# Designing a nanobody against a plasmid stabilization protein

The target is a bacterial plasmid stabilization system protein.

Target sequence: MKTIFKKSFAGDLKKRKNDSDFTQRVKEVIQEVEKAENILDITDLKKLTNENIYYRIRTGNFRIGIKIVSVESETAVVFVRALHRKDIYRKFP

Starting nanobody, numbered sequentially like the target: QVQLQESGGGLVQPGGSLRLSCAASGFKSDDLTYRWYRQAPGEEREFVAFIYFFPGYTNYADSVKGRFTISRDNGKNTLYLQMNSLKPEDTAVYFCVAEHVDSPPSWGQGTQVTVSS

In silico complex, binder last:
């Protein structure tokens, strides 16, 4: 699937650029999403209760908040946040 | 709208190298993602490479891994594609693309790369 990255996601990654476990886990999630043909094939995906377009992906102690959009009749995954599990539901969406 | 202009294409012999550039101008793009695509005559466009602005966040089509290197100059809003060990099957028009969050992609005009004896 096509991937798009928000400035907020870039900011989250910058805060933890020296955390090799975080950096590696985020890279693996991005690669998995790019290779997937359907959003439902993503490992450890959870739909947020009130929105079909907002999901989070679990990776270790971190959560990656995503938004699903349609761009020219093609599904795209917008990476919005990459946060510790304790922070994701307070700050995402 | 962001405007993209590719350059650096040309004719090169098999095993040669080229460096493509993509200059981004116009509206700044905090929520944009940049990619290289290519399209041979009569073919659909093919993904080539993508970079996310931190080092180590790159991805390549299997056909170009180990031969092509994508990079970005954050100070100049310029995307690069270093193409080494070029093969005849790399012959295509190469496009720089800006992917938008909620709008259609912005495409450059393309630059022709021809790998031939």
């Amino acid at each position: 699937m096509k991937t798009i990255f928000k400035k907020s996601f870039a900011g989250d990654l910058k805060k933890r650029k020296n955390d090799s476990d975080f950096t590696q886990r985020v890279k693996e999630v991005i690669q998995e999403v790019e290779k997937a043909e359907n959003i439902l094939d993503i490992t450890d995906l959870k739909k947020l209760t009130n929105e079909n377009i907002y999901y989070r992906i679990r990776t270790g102690n971190f959560r990656i908040g995503i938004k699903i959009v349609s761009v020219e009749s093609e599904t795209a995954v917008v990476f919005v946040r990459a946060l510790h599990r304790k922070d994701i539901y307070r700050k995402f969406p | 709208q962001v405007q993209l202009q590719e350059s650096g294409g040309g004719l090169v012999q098999p095993g040669g190298s080229l460096r493509l550039s993509c200059a981004a101008s116009g509206f700044k793009s905090d929520d944009l993602t940049y990619r290289w695509y290519r399209q041979a005559p009569g073919e659909e466009r093919e993904f080539v490479a993508f970079i996310y602005f931190f080092p180590g966040y790159t991805n390549y089509a299997d056909s170009v891994k180990g031969r092509f290197t994508i990079s970005r100059d954050n100070g100049k809003n310029t995307l690069y594609l270093q193409m080494n060990s070029l093969k005849p099957e790399d012959t295509a028009v190469y496009f720089c693309v800006a992917e938008h969050v909620d709008s259609p992609p912005s495409w450059g005009q393309g630059t022709q790369v021809t790998v031939s004896s």

All structures and binding outcomes here are computed, and none has been tested by experiment.

## Along the target's N-terminal region

Q: What happens when the nanobody takes p.Arg35Ile in CDR1 with p.Glu99Asn and p.Val101Ile in CDR3?

A: Predicted binding is much weaker. In the parent sequence, Arg35 hydrogen-bonds to target Thr3, Glu99 forms a salt bridge with target Lys2, and Val101 rests against target Ile4. The mutant has no reliable docking position. Losing polar anchors may be why, but no substitution is isolated.

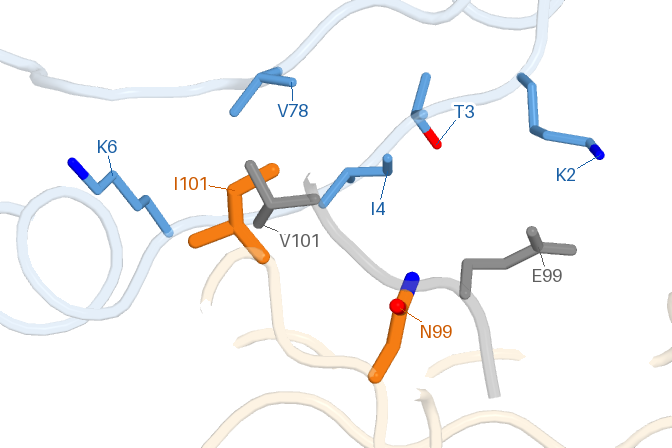
Binder p.Val101Ile and p.Glu99Asn near target Lys2 and Ile4, with old side chains gray, new ones orange and target residues blue. Each close-up shows one of several predicted models, with close polar atoms joined by dashes; the text goes by what most predictions agree on, which may be fewer bonds.

Q: How does a mutant with p.Phe50Trp and p.Tyr52Phe in CDR2 and p.Asp102Gln in CDR3 fare?

A: Computed binding is essentially unchanged, and the parent sequence stays. Trp50 keeps the contacts with target Phe5, Ile30 and Glu34, adding a hydrogen bond to Glu34. Phe52 preserves the packing but, without a hydroxyl, loses the bond to target Ala10's backbone. Position 102 makes no lasting contact either way.

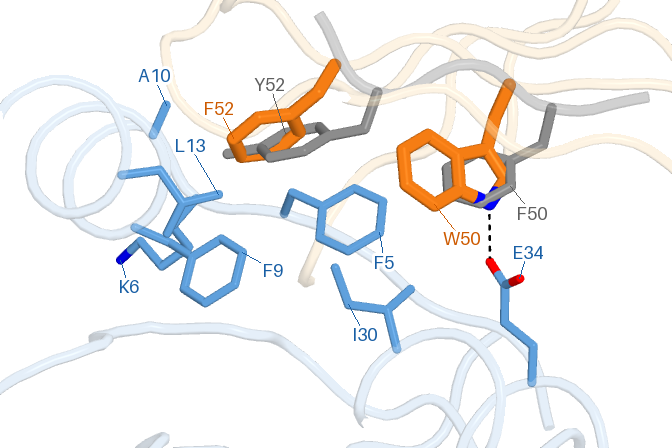
Binder p.Tyr52Phe and p.Phe50Trp near target Phe5, Ala10, Ile30 and Glu34.

Q: What does p.Asp31Lys do in CDR1?

A: Computed binding goes down sharply. Asp31 lies against target Lys6 and hydrogen-bonds to the backbone of target Lys7, whereas the mutant cannot be placed with confidence. A positive charge is probably unwelcome beside these lysines.

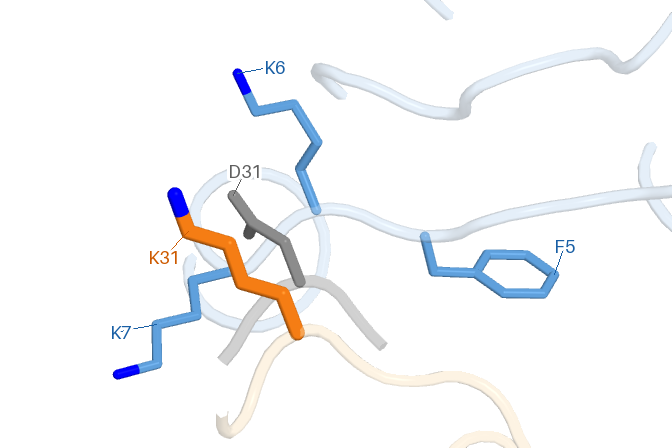
Binder p.Asp31Lys near target Lys6 and Lys7.

## CDR2 and the target's helices

Q: What comes of p.Pro55Ile in CDR2?

A: Predicted binding is much stronger, and this mutant becomes the parent sequence. Pro55 has no consistent contact, but Ile55 nestles against target Leu13, Thr23, Val26 and Lys27. Its backbone also takes over binder Gly56's hydrogen bond to Lys27. The branched side chain likely fills a largely hydrophobic patch between the helices, outweighing the contacts that binder Phe53 gives up.

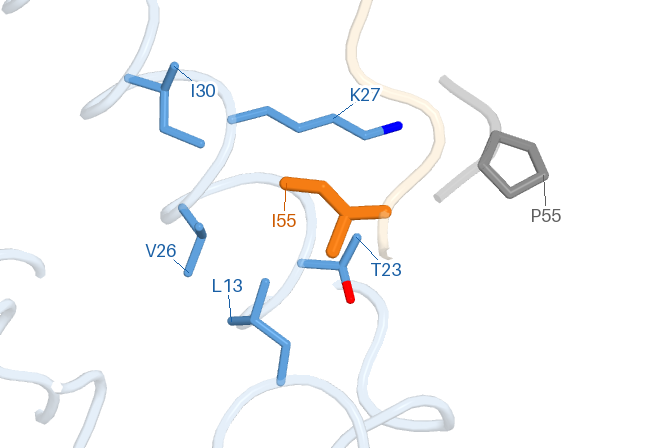
Binder p.Pro55Ile near target Leu13, Thr23, Val26 and Lys27.

Q: And p.Tyr57Arg, two residues along?

A: Predicted binding is far weaker. Tyr57 spreads over target Lys27, Ile30, Gln31 and Glu34, hydrogen-bonding to Glu34. With arginine, no dependable complex emerges. A charged group may be a poor cover for Ile30 and may be repelled by Lys27.

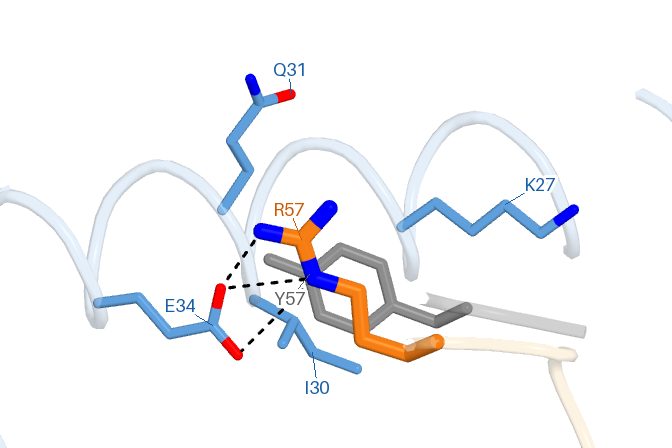
Binder p.Tyr57Arg near target Lys27, Ile30, Gln31 and Glu34.

Q: What if p.Tyr52Phe and p.Tyr57Ala in CDR2 accompany p.Val101Leu in CDR3?

A: Computed binding goes up, and all three enter the parent sequence. The nanobody shifts position. Phe52 keeps target Phe5 and trades Phe9 and Leu13 for Ile30. Ala57 retains only Ile30 and Gln31, while position 101 moves from target Val78 to Phe5 and Lys7. Binder Thr58 gains a backbone hydrogen bond to target Gln31. The smaller residue at 57 may allow a better seating, though the credit belongs to the set.

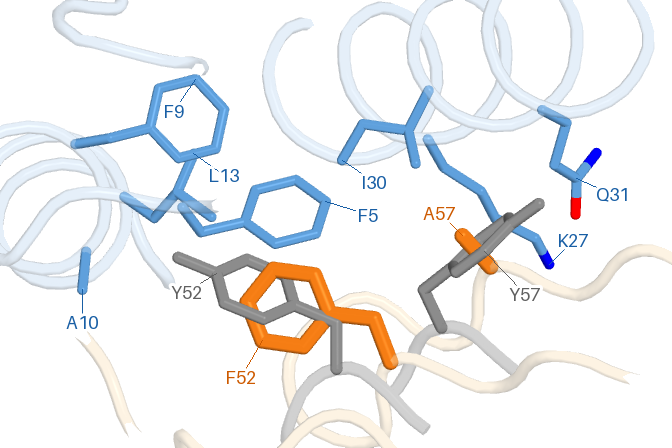
Binder p.Tyr57Ala and p.Tyr52Phe near target Phe5, Ile30 and Gln31.

Q: Where do p.Arg35Leu, p.Gly56Glu and p.Leu101Met, one in each CDR, lead?

A: They send computed binding down steeply, leaving no trustworthy pose. Leucine cannot reproduce Arg35's hydrogen bonds to target Thr3 or its salt bridge with target Glu34. That is a plausible cause, but the mutant also replaces Gly56, which grazes target Lys27 and Gln31, and Leu101, which lies on target Phe5 and Lys7.

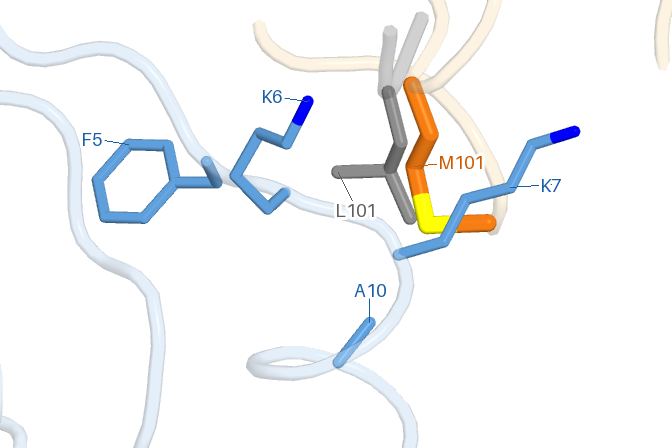
Binder p.Leu101Met near target Phe5 and Lys7.

Q: How do p.Phe52Val, p.Ile55Glu and p.Asn59Lys act together in CDR2?

A: Predicted binding is much weaker, with the docking left uncertain. Valine offers less surface to target Phe5 and Ile30, glutamate puts a charge where Ile55 meets target Val26, and lysine replaces Asn59's hydrogen bonding to target Glu34. Any of these could contribute.

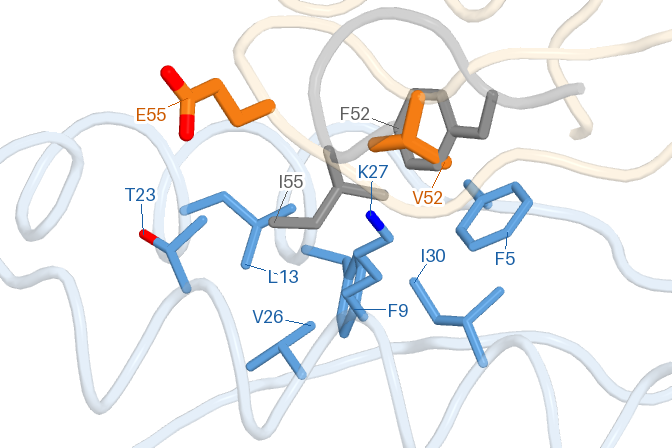
Binder p.Ile55Glu and p.Phe52Val near target Phe5, Val26 and Ile30.

## The edges of the interface

Q: What follows from p.Asp31Glu in CDR1 with p.Glu99Gln and p.Asp102Glu in CDR3?

A: Predicted binding is stronger, so the parent sequence adopts all three. In the current pose Asp31 forms a salt bridge with target Lys14, which Glu31 keeps while also reaching target Ala10. Glu102 maintains the salt bridge with target Lys6 and exchanges contacts with Lys7 for packing on Ile4. Position 99 only skims the target before and after. Longer acidic side chains may fit these edges better, although none is tested alone.

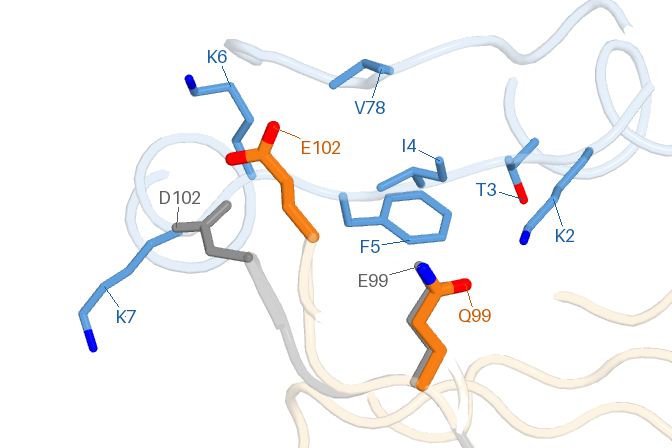
Binder p.Asp102Glu and p.Glu99Gln near target Lys2, Ile4 and Lys6.

Q: Does p.Asn59His in CDR2 make a difference?

A: Computed binding stays about level, and Asn59 remains. His59 gives up the hydrogen bond to target Glu34's backbone but leans on both Glu34 and Lys35. The added packing may offset the lost bond.

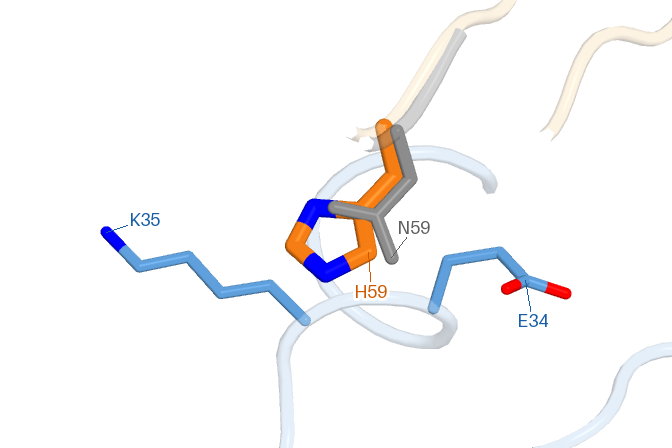
Binder p.Asn59His near target Glu34 and Lys35.

Q: What about p.Thr33Ser and p.Tyr34Phe in CDR1 with p.Gly56Asp in CDR2?

A: Predicted binding is much the same, and the parent sequence is kept. Ser33 merely brushes target Phe5, where Thr33 packs against it, and binder Arg35 loses a hydrogen bond to target Thr3. Position 34 still has no regular contact, and position 56 stays marginal. These positions appear to have some latitude.

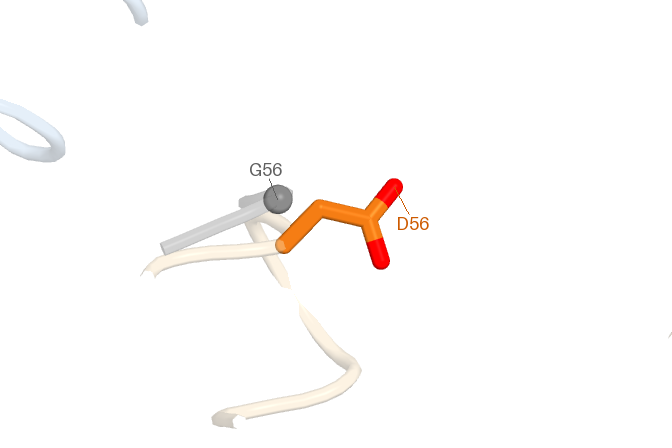
The site of binder p.Gly56Asp, with no target residue close enough to draw.

## Around target Phe5, Ile30 and Lys14

Q: What does adding a hydroxyl through p.Phe50Tyr in CDR2 do?

A: Computed binding goes down. Phe50 sits against target Phe5, Ile30 and Glu34. Tyr50 keeps only Glu34 and hydrogen-bonds to target Thr3, while binder Arg35 loses a bond to that same threonine. The hydroxyl seems to draw the ring away from its hydrophobic partners.

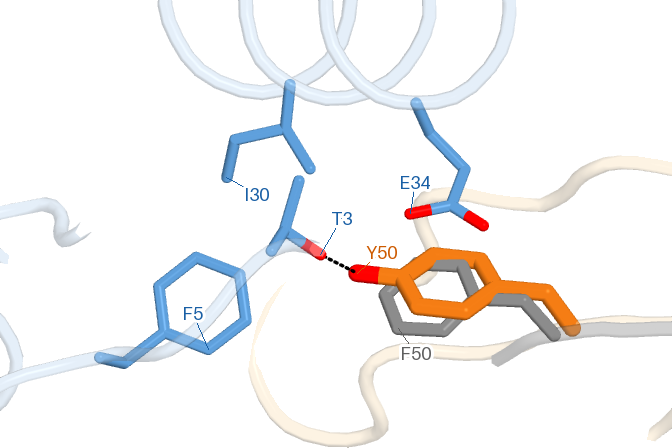
Binder p.Phe50Tyr near target Thr3, Phe5, Ile30 and Glu34.

Q: How does the nanobody respond to p.Glu31Asp in CDR1 with p.Ala57Ser and p.Asn59Glu in CDR2?

A: Predicted binding is far weaker. The pose moves, and Asp31 lacks Glu31's contacts with target Ala10 and Lys14. Ser57 and Glu59 leave target Ile30 and Glu34 for a hydrogen bond and a salt bridge, respectively, with target Lys27. Binder Phe50 comes off target Phe5 and Glu34. The new polar contacts apparently cannot replace the original seating.

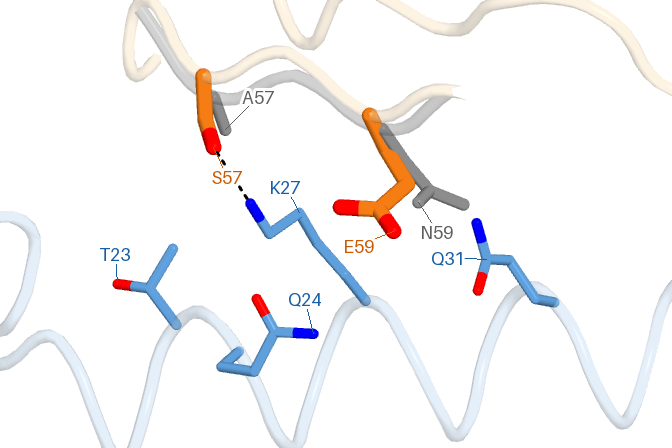
Binder p.Asn59Glu and p.Ala57Ser near target Lys27 and Gln31.

Q: What is the effect of p.Phe50Leu in CDR2?

A: Computed binding goes down a long way. Leu50 touches target Glu34 but not Phe5 or Ile30, and binder Asn59 loses its hold on Glu34. Hydrophobicity alone seems insufficient here, where an aromatic ring's reach and shape probably matter.

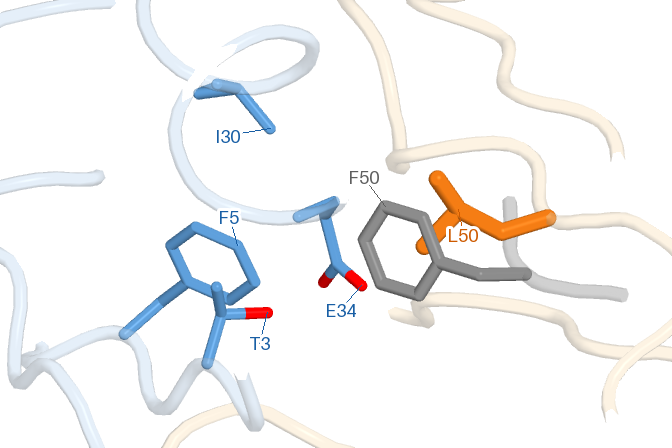
Binder p.Phe50Leu near target Phe5, Ile30 and Glu34.

Q: How does p.Phe54Arg play out in the same loop?

A: Predicted binding is much weaker. Phe54 covers target Leu13 and Lys14, and the mutant finds no convincing placement. Arginine likely sacrifices hydrophobic packing while bringing a like charge toward the lysine.

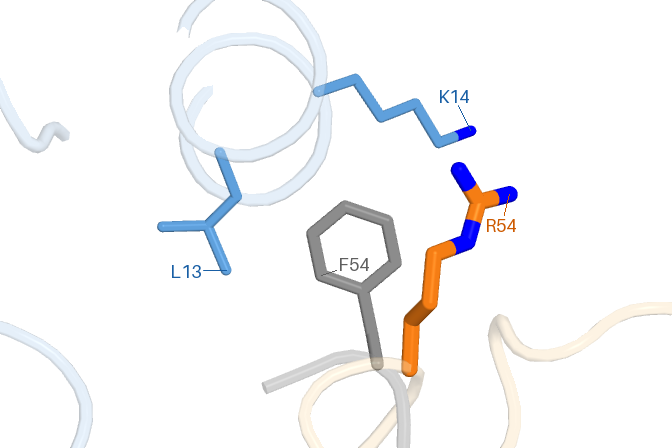
Binder p.Phe54Arg near target Leu13 and Lys14.

Q: What results from p.Asp30Tyr in CDR1 with p.Phe50Gln and p.Thr58Glu in CDR2?

A: Computed binding goes down heavily, and no pose can be trusted. The mutant removes Asp30's salt bridge with target Lys14 and the ring against target Phe5 and Ile30. It also changes Thr58, whose backbone bonds to target Gln31. The other substitutions at 50 make Gln50 a suspect, without singling it out.

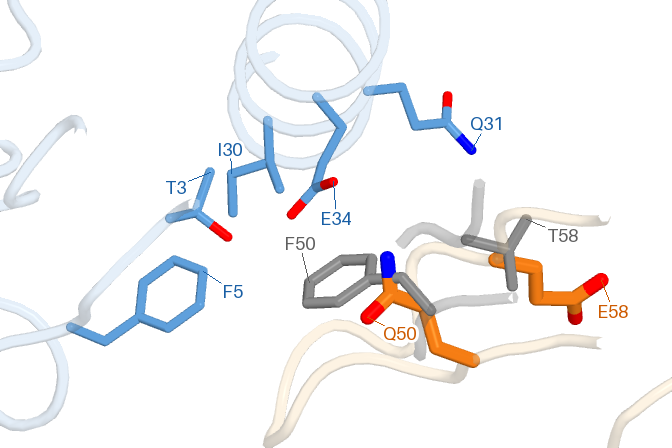
Binder p.Phe50Gln and p.Thr58Glu near target Phe5, Ile30 and Gln31.

Q: What about p.Asp30Lys, p.Ala57Asn and p.Leu101Met, across the three CDRs?

A: Predicted binding is far weaker, again without a well-defined complex. Lys30 reverses the charge facing target Lys14, Asn57 brings a polar group to target Ile30, and Met101 alters the side chain against target Phe5 and Lys7. Repulsion is one likely factor, but the effects cannot be separated.

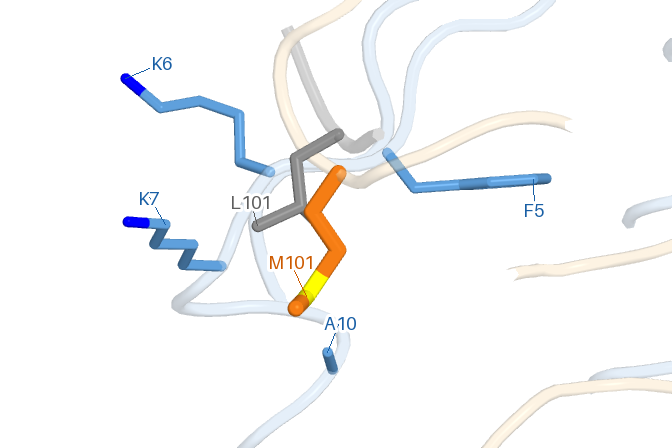
Binder p.Leu101Met near target Phe5, Lys7 and Ala10.

Q: What does p.Phe50Lys do in CDR2?

A: Computed binding goes down markedly. Lys50 forms a salt bridge with target Glu34 but abandons Phe5 and Ile30, and binder Arg35 loses its hydrogen bonds to target Thr3. The ion pair appears to be poor compensation for the ring.

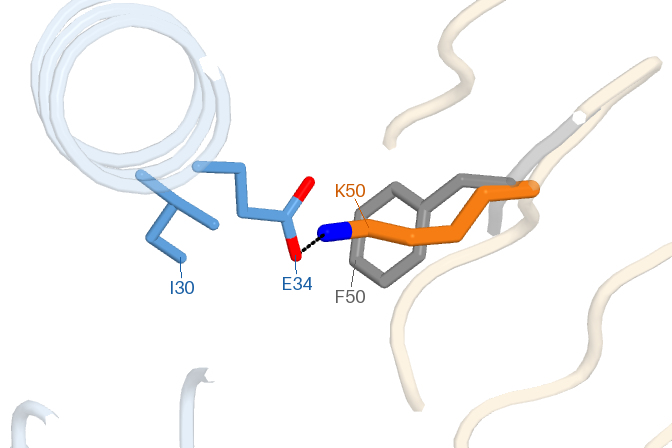
Binder p.Phe50Lys near target Ile30 and Glu34.

## What the target wants from a binder

The best design carries p.Asp31Glu, p.Tyr52Phe, p.Pro55Ile, p.Tyr57Ala, p.Glu99Gln, p.Val101Leu and p.Asp102Glu. Its predicted binding is much stronger than the starting nanobody's, and its interface is modelled with confidence.

Final sequence: QVQLQESGGGLVQPGGSLRLSCAASGFKSDELTYRWYRQAPGEEREFVAFIFFFIGATNYADSVKGRFTISRDNGKNTLYLQMNSLKPEDTAVYFCVAQHLESPPSWGQGTQVTVSS

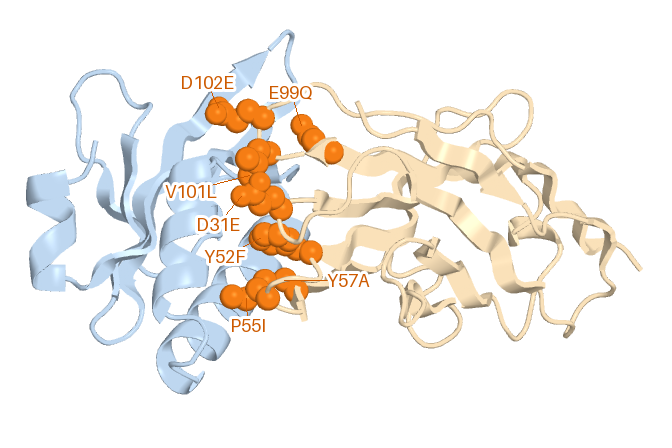
The whole final complex, with the target pale blue, the binder pale orange and side chains that differ from the start as orange spheres.

The predictions favor a hydrophobic center. Binder Phe50 covers target Phe5 and Ile30, Phe54 covers Leu13 and Lys14, and Ile55 fits between the helices. Single substitutions support each of these. At 50, tryptophan is tolerated in one early combination, while tyrosine, leucine and lysine all weaken predicted binding. Binder Phe52, the small Ala57 and Leu101 complete the center, though they are supported only as a group.

Around this center, the predictions favor acidic binder residues at 30 and 31 facing target Lys14, and at 102 facing target Lys6. They also favor keeping binder Arg35 beside target Thr3 and Glu34, with asparagine or histidine at 59. They argue against positive charge at binder positions 31, 54 and 57, and against trading central hydrophobic packing for a new hydrogen bond or salt bridge.